# Side chains at the interface of a sigma-70 minibinder

The starting design is a 76-residue minibinder whose first and third helices lie against a mostly helical surface of RNA polymerase subunit sigma-70 from Alteromonadales.

Target sequence: MKGNKFNKILEQHQQRIYSLALYILRDKHEAEDITQDVFTRLWNNIQQVDVEKVSAWLSTVTRNACIDKLRKRKEFSQVEEEHQVTQKHEEPAGNLQHQQLSRWLSEAIACLKEPYSSLIMLCDVQQNSQSIAAKSLNLTTSQVKVYLHRARRELRNNLKGYTHE

Starting design: SIRAEAKILARILMKIILGGVNGLNVDDANEEKLPEGSKRFVKKFRRVVFEMLENGASPRSFLKTSFALREELKAM

Computed backbone of the complex, before any changes:
């Protein structure tokens, strides 16, 4: 039954997806909103989603929604700051320097093209095996090994940009 | 906690920054089988990175140091 399949996937993945969104956005309310949007999309696509691939599908949808939120956050901040000077429109990193570094890392990961962004998230952030990542993204284990190496290289290049600014 | 967040961040950045240098495999299953020079360098990298994060090094200083350590590994 469509509802039983949905509820099983929700129970198994909701916390993981929330944690992923929270990692990227660093905002509890936005992460909650993204999580709700992701599972609404799952519901609308539940009969087309392959159960073996649902973990990667959810991660990809989550990442794309978070990237869109980050882009709108930047556009909103630029426009509103010109017209509304006093309000904070971005969640600042706390007073700790590592929170700023975590923000740079999460933004750099979110900007990678697929499948690179999903591979970093599944393998390096969430510590899934490359075999699990291969199944999740419909790739061979050999492809995962090669693409993950390339994804890490692109991420290094992006992070290097922060050393010059 | 701050300490737990620093450990997670150091782990992720070690994989990203050191991956592929001189054939170094940074995935956990292979670290124990690394050549002795590489093992010592990975321990140095982990120690330096963790100390910088724990002591509140600026993100720019942290990344500069991390990339300098990567270049040191490449020269080995």
């Amino acid at each position: 039954m469509k509802g039983n399949k949905f509820n099983k996937i929700l129970e198994q993945h909701q916390q993981r997806i929330y944690s992923l969104a929270l990692y990227i956005l660093r905002d509890k309310h936005e992460a909650e909103d993204i999580t709700q949007d992701v599972f609404t999309r799952l519901w609308n696509n539940i009969q087309q989603v392959d159960v073996e691939k649902v973990s990667a599908w959810l991660s990809t949808v989550t990442r794309n929604a978070c990237i869109d939120k980050l882009r709108k956050r930047k556009e909103f901040s630029q426009v509103e700051e010109e017209h509304q000077v006093t309000q904070k429109h971005e969640e600042p990193a706390g007073n700790l320097q590592h929170q700023q570094l975590s923000r740079w890392l999460s933004e750099a990961i979110a900007c990678l093209k697929e499948p690179y962004s999903s591979l970093i998230m599944l393998c390096d952030v969430q510590q899934n095996s490359q075999s699990i990542a291969a199944k999740s993204l419909n790739l061979t284990t050999s492809q995962v090994k090669v693409y993950l190496h390339r994804a890490r290289r692109e991420l290094r290049n992006n992070l290097k940009g922060y050393t010059h600014e | 906690s701050i300490r737990a967040e620093a450990k997670i961040l150091a782990r992720i950045l070690m994989k990203i920054i050191l991956g592929g240098v001189n054939g170094l495999n940074v995935d956990d299953a292979n670290e124990e089988k690394l050549p002795e020079g590489s093992k010592r360098f990975v321990k140095k990298f982990r120690r330096v990175v963790f100390e910088m994060l724990e002591n509140g090094a600026s993100p720019r200083s942290f990344l500069k140091t991390s990339f300098a350590l990567r270049e040191e590994l490449k020269a080995m």

Binder helix 1 runs from target His98 and Leu101 past Asp124, Val125 and Gln127 to Leu155. Helix 3 covers target Leu101, Trp104 and the stretch from Arg156 to Glu165. All structures and outcomes here come from computation, and none from experiment. Each variant is made from and compared with the working design, the best so far, and every mutation is in the binder.

## Helix 1 and its neighbors

What does Ile17→Lys do in helix 1?

Prediction: The variant ranks about the same, so Ile17 stays. Both side chains only graze target Arg156. The binder shifts, bringing its Leu9 against target Leu105 but breaking the salt bridge from its Asp27 to target Arg152. Such changes may cancel out.

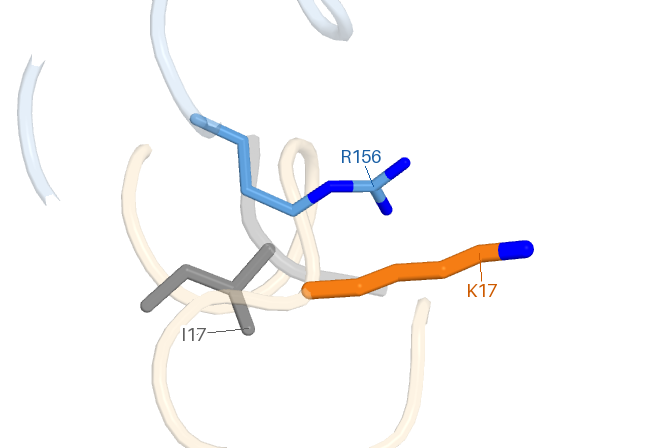
Ile17→Lys beside target Arg156, with the old side chain gray, the new one orange and the target blue. Dashes in these pictures mark polar contacts in a single prediction; some don't hold up in repeat predictions, and the text doesn't count them.

How does Ile16→Tyr/Phe67→Asp, spanning helices 1 and 3, fare?

Prediction: It is expected to be a weaker binder. Tyr16 keeps the contact with target Leu155 and adds a hydrogen bond to Asp124, but Asp67 gives up the ring's packing against target Arg156, Leu159 and Lys160, and the pose shifts. Losing that nonpolar cover is a plausible cause, though neither mutation is tested alone.

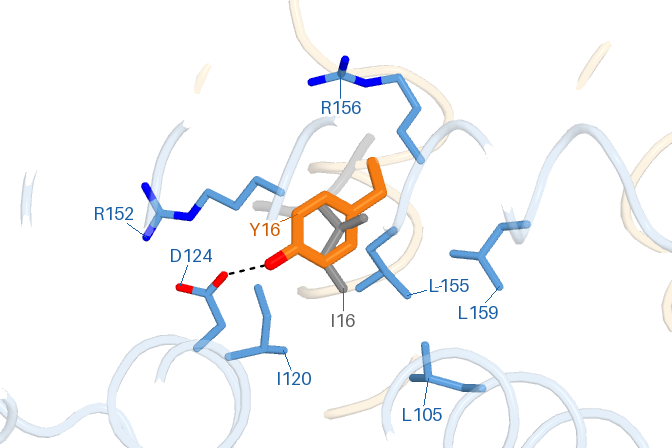
Ile16→Tyr among target Asp124, Arg152, Leu155 and Arg156.

What follows from Ile12→Asn, midway along helix 1?

Prediction: This is a predicted loss. Ile12 rests on target Val125, whereas Asn12 hydrogen-bonds to target Gln127, which loses its bond to binder Arg11. The design seems to trade one hydrogen bond for another while surrendering packing.

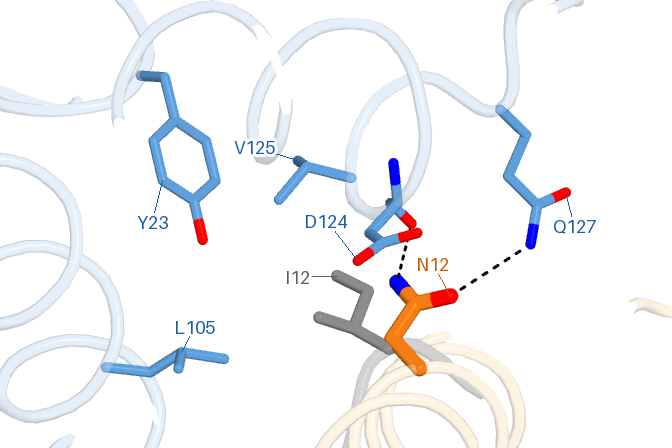
Ile12→Asn near target Asp124, Val125 and Gln127.

## Along helix 3

Does Lys64→Arg change the ranking?

Prediction: The ranking is essentially unchanged, and Lys64 stays. Both residues lie against target Thr163, and arginine adds a hydrogen bond to its backbone. That bond may be worth little because water competes for the same groups.

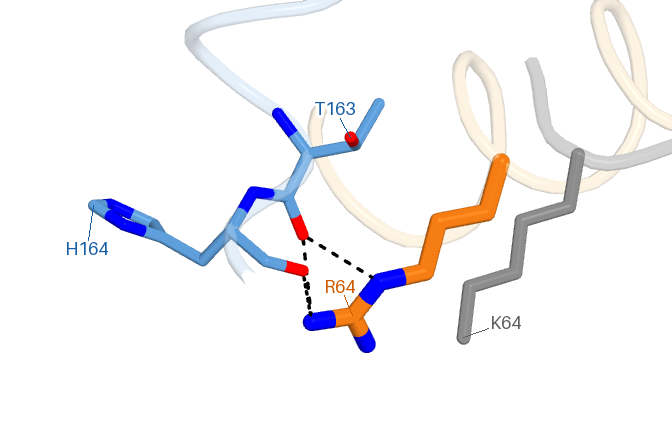
Lys64→Arg beside target Thr163 and His164.

What happens with Arg70→Tyr?

Prediction: The variant ranks worse. Arg70 lies against target Arg156 despite their shared positive charge. Tyrosine keeps the contact without the repulsion, and binder Glu71 gains a salt bridge to target Lys160. These contacts do not explain the loss.

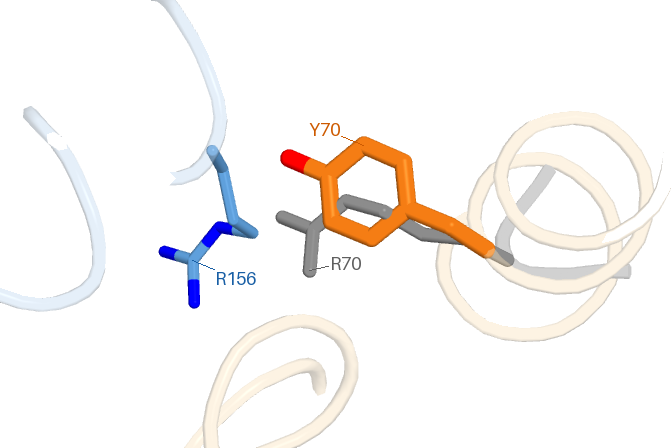
Arg70→Tyr next to target Arg156.

One turn away, what is the effect of Phe67→Val?

Prediction: The predicted loss is large. Phenylalanine spans target Arg156, Leu159 and Lys160, while valine reaches only Lys160. Binder Pro59 also leaves target Trp104. Hydrophobicity alone appears insufficient: a broad ring can cover both the leucine and the hydrocarbon stems of its charged neighbors.

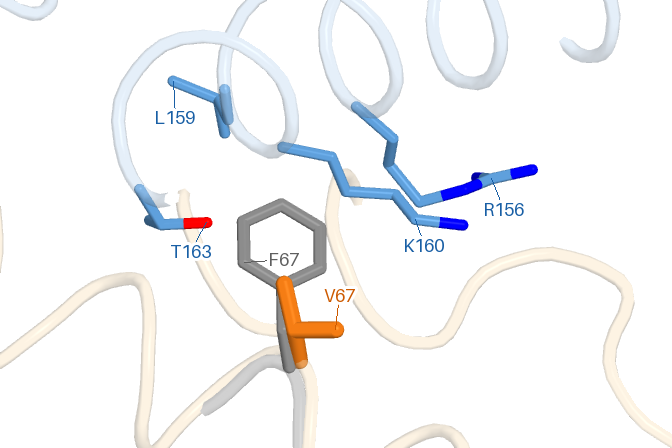
Phe67→Val among target Arg156, Leu159, Lys160 and Thr163.

## Around target His98 and Arg156

How does Ile2→Thr/Ile16→Tyr, at opposite ends of helix 1, compare?

Prediction: It ranks far worse. In the working design, Ile2 touches target His98 and Ile16 touches target Leu155. The variant cannot be placed reliably on the target, so there are no new contacts to interpret, and neither mutation can be singled out.

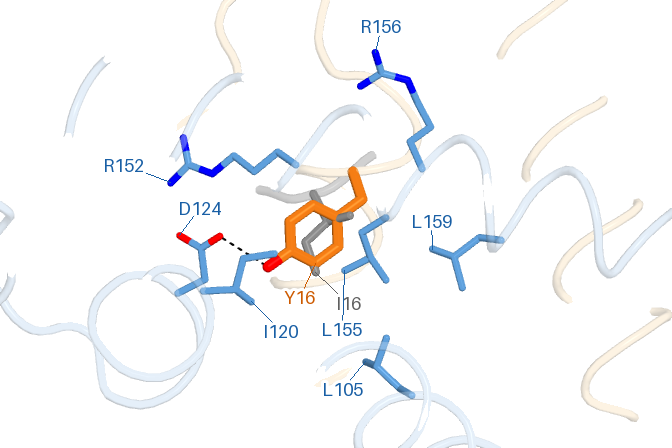
Ile16→Tyr with target Leu105, Asp124, Leu155 and Leu159.

What about the adjacent pair Ile16→Phe/Ile17→Tyr?

Prediction: A much weaker binder is expected. No dependable arrangement emerges for the complex. Ile16 normally fits against target Leu155, with Ile17 just brushing target Arg156. Two neighboring rings might crowd this site, but that remains conjecture.

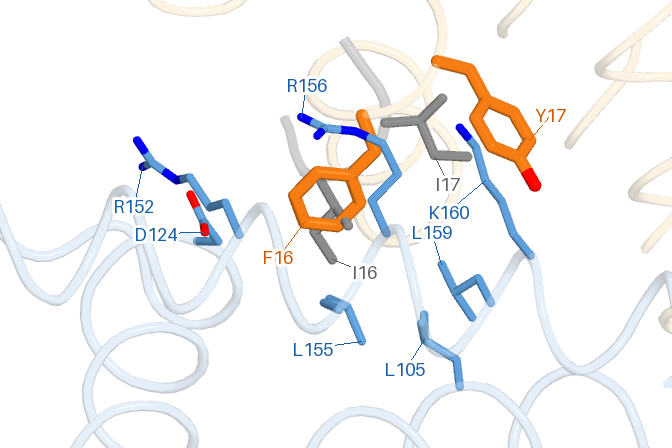
Ile16→Phe/Ile17→Tyr near target Leu155, Arg156 and Leu159.

Where does Ile2→Val/Arg70→Gly rank?

Prediction: It ranks far worse than the working design. Val2 meets target Asn95 instead of His98, and Gly70 has no lasting contact to replace the one with target Arg156. Glycine also tends to destabilize helices. Either mutation, or both, could be responsible.

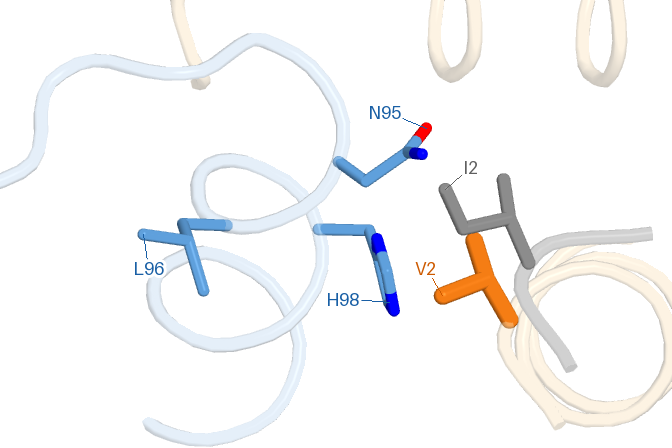
Ile2→Val near target Asn95, Leu96 and His98.

What does Arg70→Thr do by itself?

Prediction: The result is a predicted loss. Threonine does not hold on to target Arg156, and binder Pro59 and Leu63 exchange target Trp104 for Tyr162 and Thr163, respectively. Reach may matter, but tyrosine keeps the Arg156 contact and also loses, so reach cannot be the whole explanation.

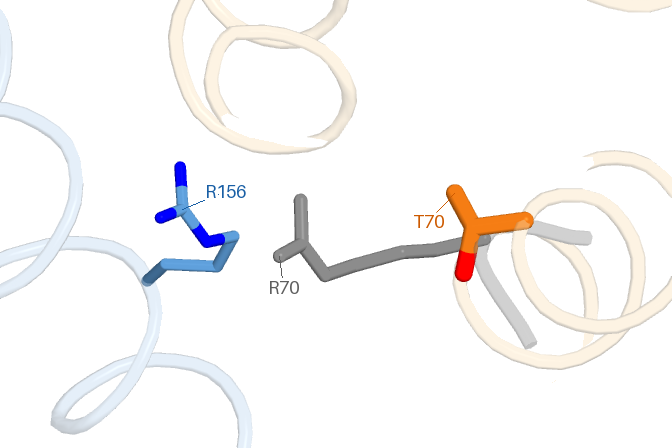
Arg70→Thr next to target Arg156.

## From target Asp124 to Leu159

What comes of Ile8→His/Ile12→Thr, on successive turns of helix 1?

Prediction: This variant is expected to be a stronger binder and becomes the working design. Ile8 has no persistent partner, whereas His8 touches target Val125 and hydrogen-bonds to its backbone. Thr12 retains isoleucine's packing against target Val125 and bonds to the backbone of Asp124. Binder Lys15 also gains hydrogen bonds to target Cys123 and Gln127. Threonine, branched like isoleucine but carrying a hydroxyl, may suit this site better than asparagine, although the credit belongs to the pair.

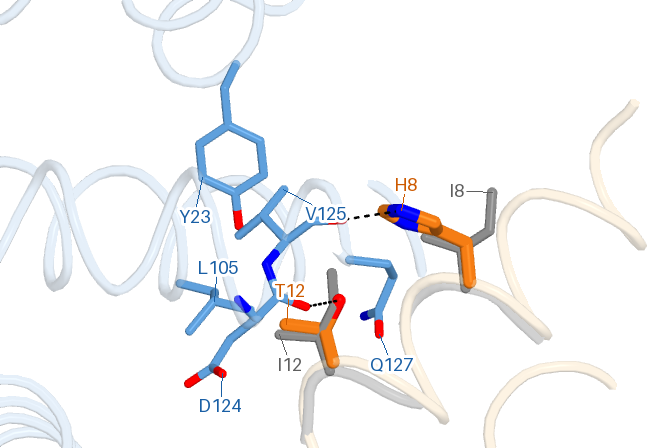
Ile8→His/Ile12→Thr beside target Asp124, Val125 and Gln127.

With His8 and Thr12 in place, how does Ile17→Phe fare?

Prediction: It brings a predicted gain and is carried forward. Where isoleucine only skims target Arg156, phenylalanine settles against both Arg156 and Leu159. Binder Leu63 now reaches that leucine too, though some contacts lapse, including Thr12 against target Val125. Since lysine made no difference in the starting design, the benefit probably comes from the ring's broad nonpolar surface.

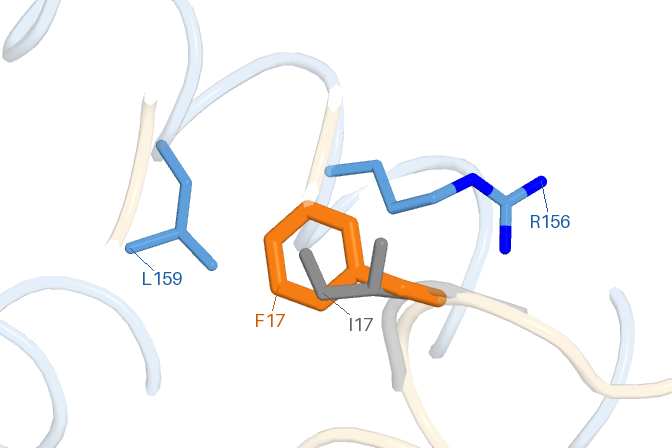
Ile17→Phe beside target Arg156 and Leu159.

## The approach to helix 3 and the face of helix 1

What is the effect of Gly56→Gln/Pro59→Gln, where a loop enters helix 3?

Prediction: The variant is expected to be a far weaker binder. Gly56 lightly touches target Gly94 and Gln97, and Gln56 makes a backbone hydrogen bond to the latter. Pro59 nestles against target Gln100, Leu101 and Trp104, but Gln59 keeps only Trp104. Reduced packing or an altered turn could explain the result; the mutations are not separated.

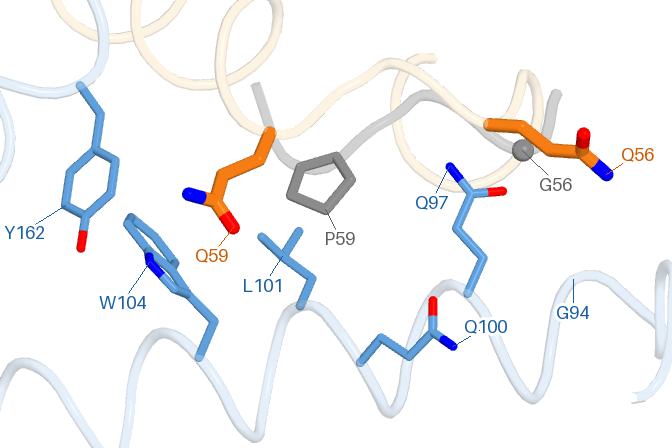
Gly56→Gln/Pro59→Gln near target Gln97, Gln100, Leu101 and Trp104.

How does Lys15→Asn in helix 1 compare?

Prediction: It ranks worse. Lysine hydrogen-bonds to target Gln127 and the backbone of Cys123. The shorter asparagine loses those bonds and takes one to the backbone of target Asp124, while binder Thr12 loses its own bond there. Lysine's length seems to let the two binder residues use separate partners.

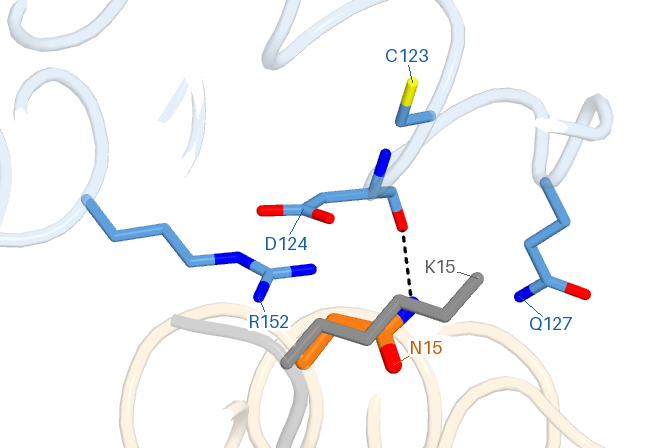
Lys15→Asn among target Cys123, Asp124, Gln127 and Arg152.

What does Leu9→His do in the same helix?

Prediction: A weaker binder is expected. Histidine keeps leucine's contact with target Leu101, touches target His98 and hydrogen-bonds to Ser102. The added contacts do not account for the loss, though shielding a polar ring from water beside a leucine may be costly.

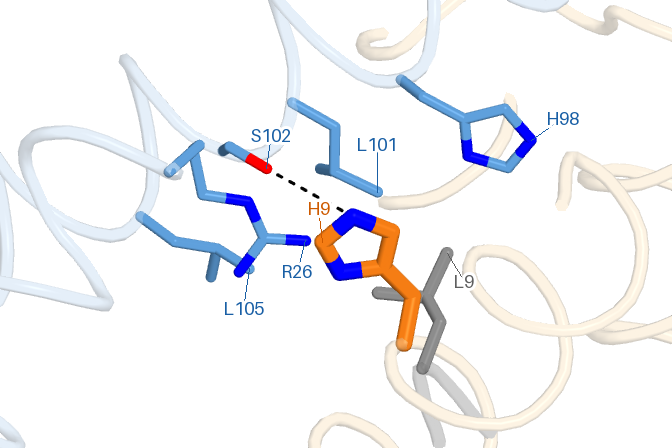
Leu9→His near target His98, Leu101, Ser102 and Leu105.

## What this target wants from a binder

The best design carries Ile8→His/Ile12→Thr/Ile17→Phe. It ranks far better than the start, and its interface is predicted with confidence.

Final design: SIRAEAKHLARTLMKIFLGGVNGLNVDDANEEKLPEGSKRFVKKFRRVVFEMLENGASPRSFLKTSFALREELKAM

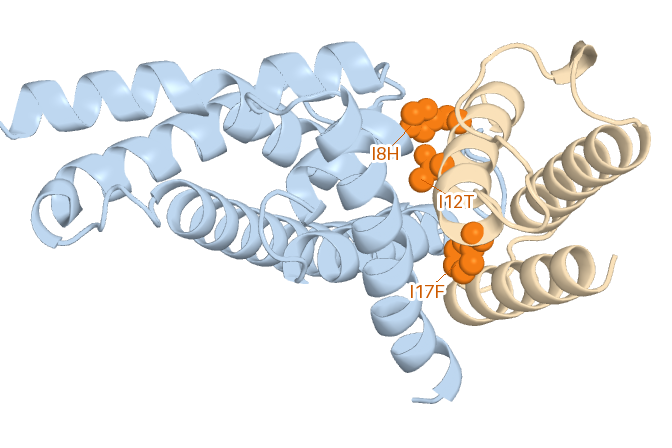
The final complex, with the target pale blue, the binder pale orange and side chains that differ from the start as orange spheres.

The predictions favor broad nonpolar side chains over target Arg156 and Leu159, supplied by binder Phe17 and Phe67, with Ile16 alongside on target Leu155. Around target Leu101 and Trp104, they favor keeping binder Leu9 and the Gly56 and Pro59 pair. Along target Cys123 to Gln127, they favor polar groups that reach the backbone: binder His8 and Thr12 together, plus the long Lys15. Binder Arg70 is preferred to the replacements tried, despite the neighboring positive charge.

In the binder, the predictions argue against a small side chain at 67, histidine at 9 and asparagine at 12 or 15. Rings at 16 and smaller residues at 2 also warrant caution, although they appear only in paired mutations. An added hydrogen bond is no assurance of a predicted gain, especially when packing or another bond is lost with it.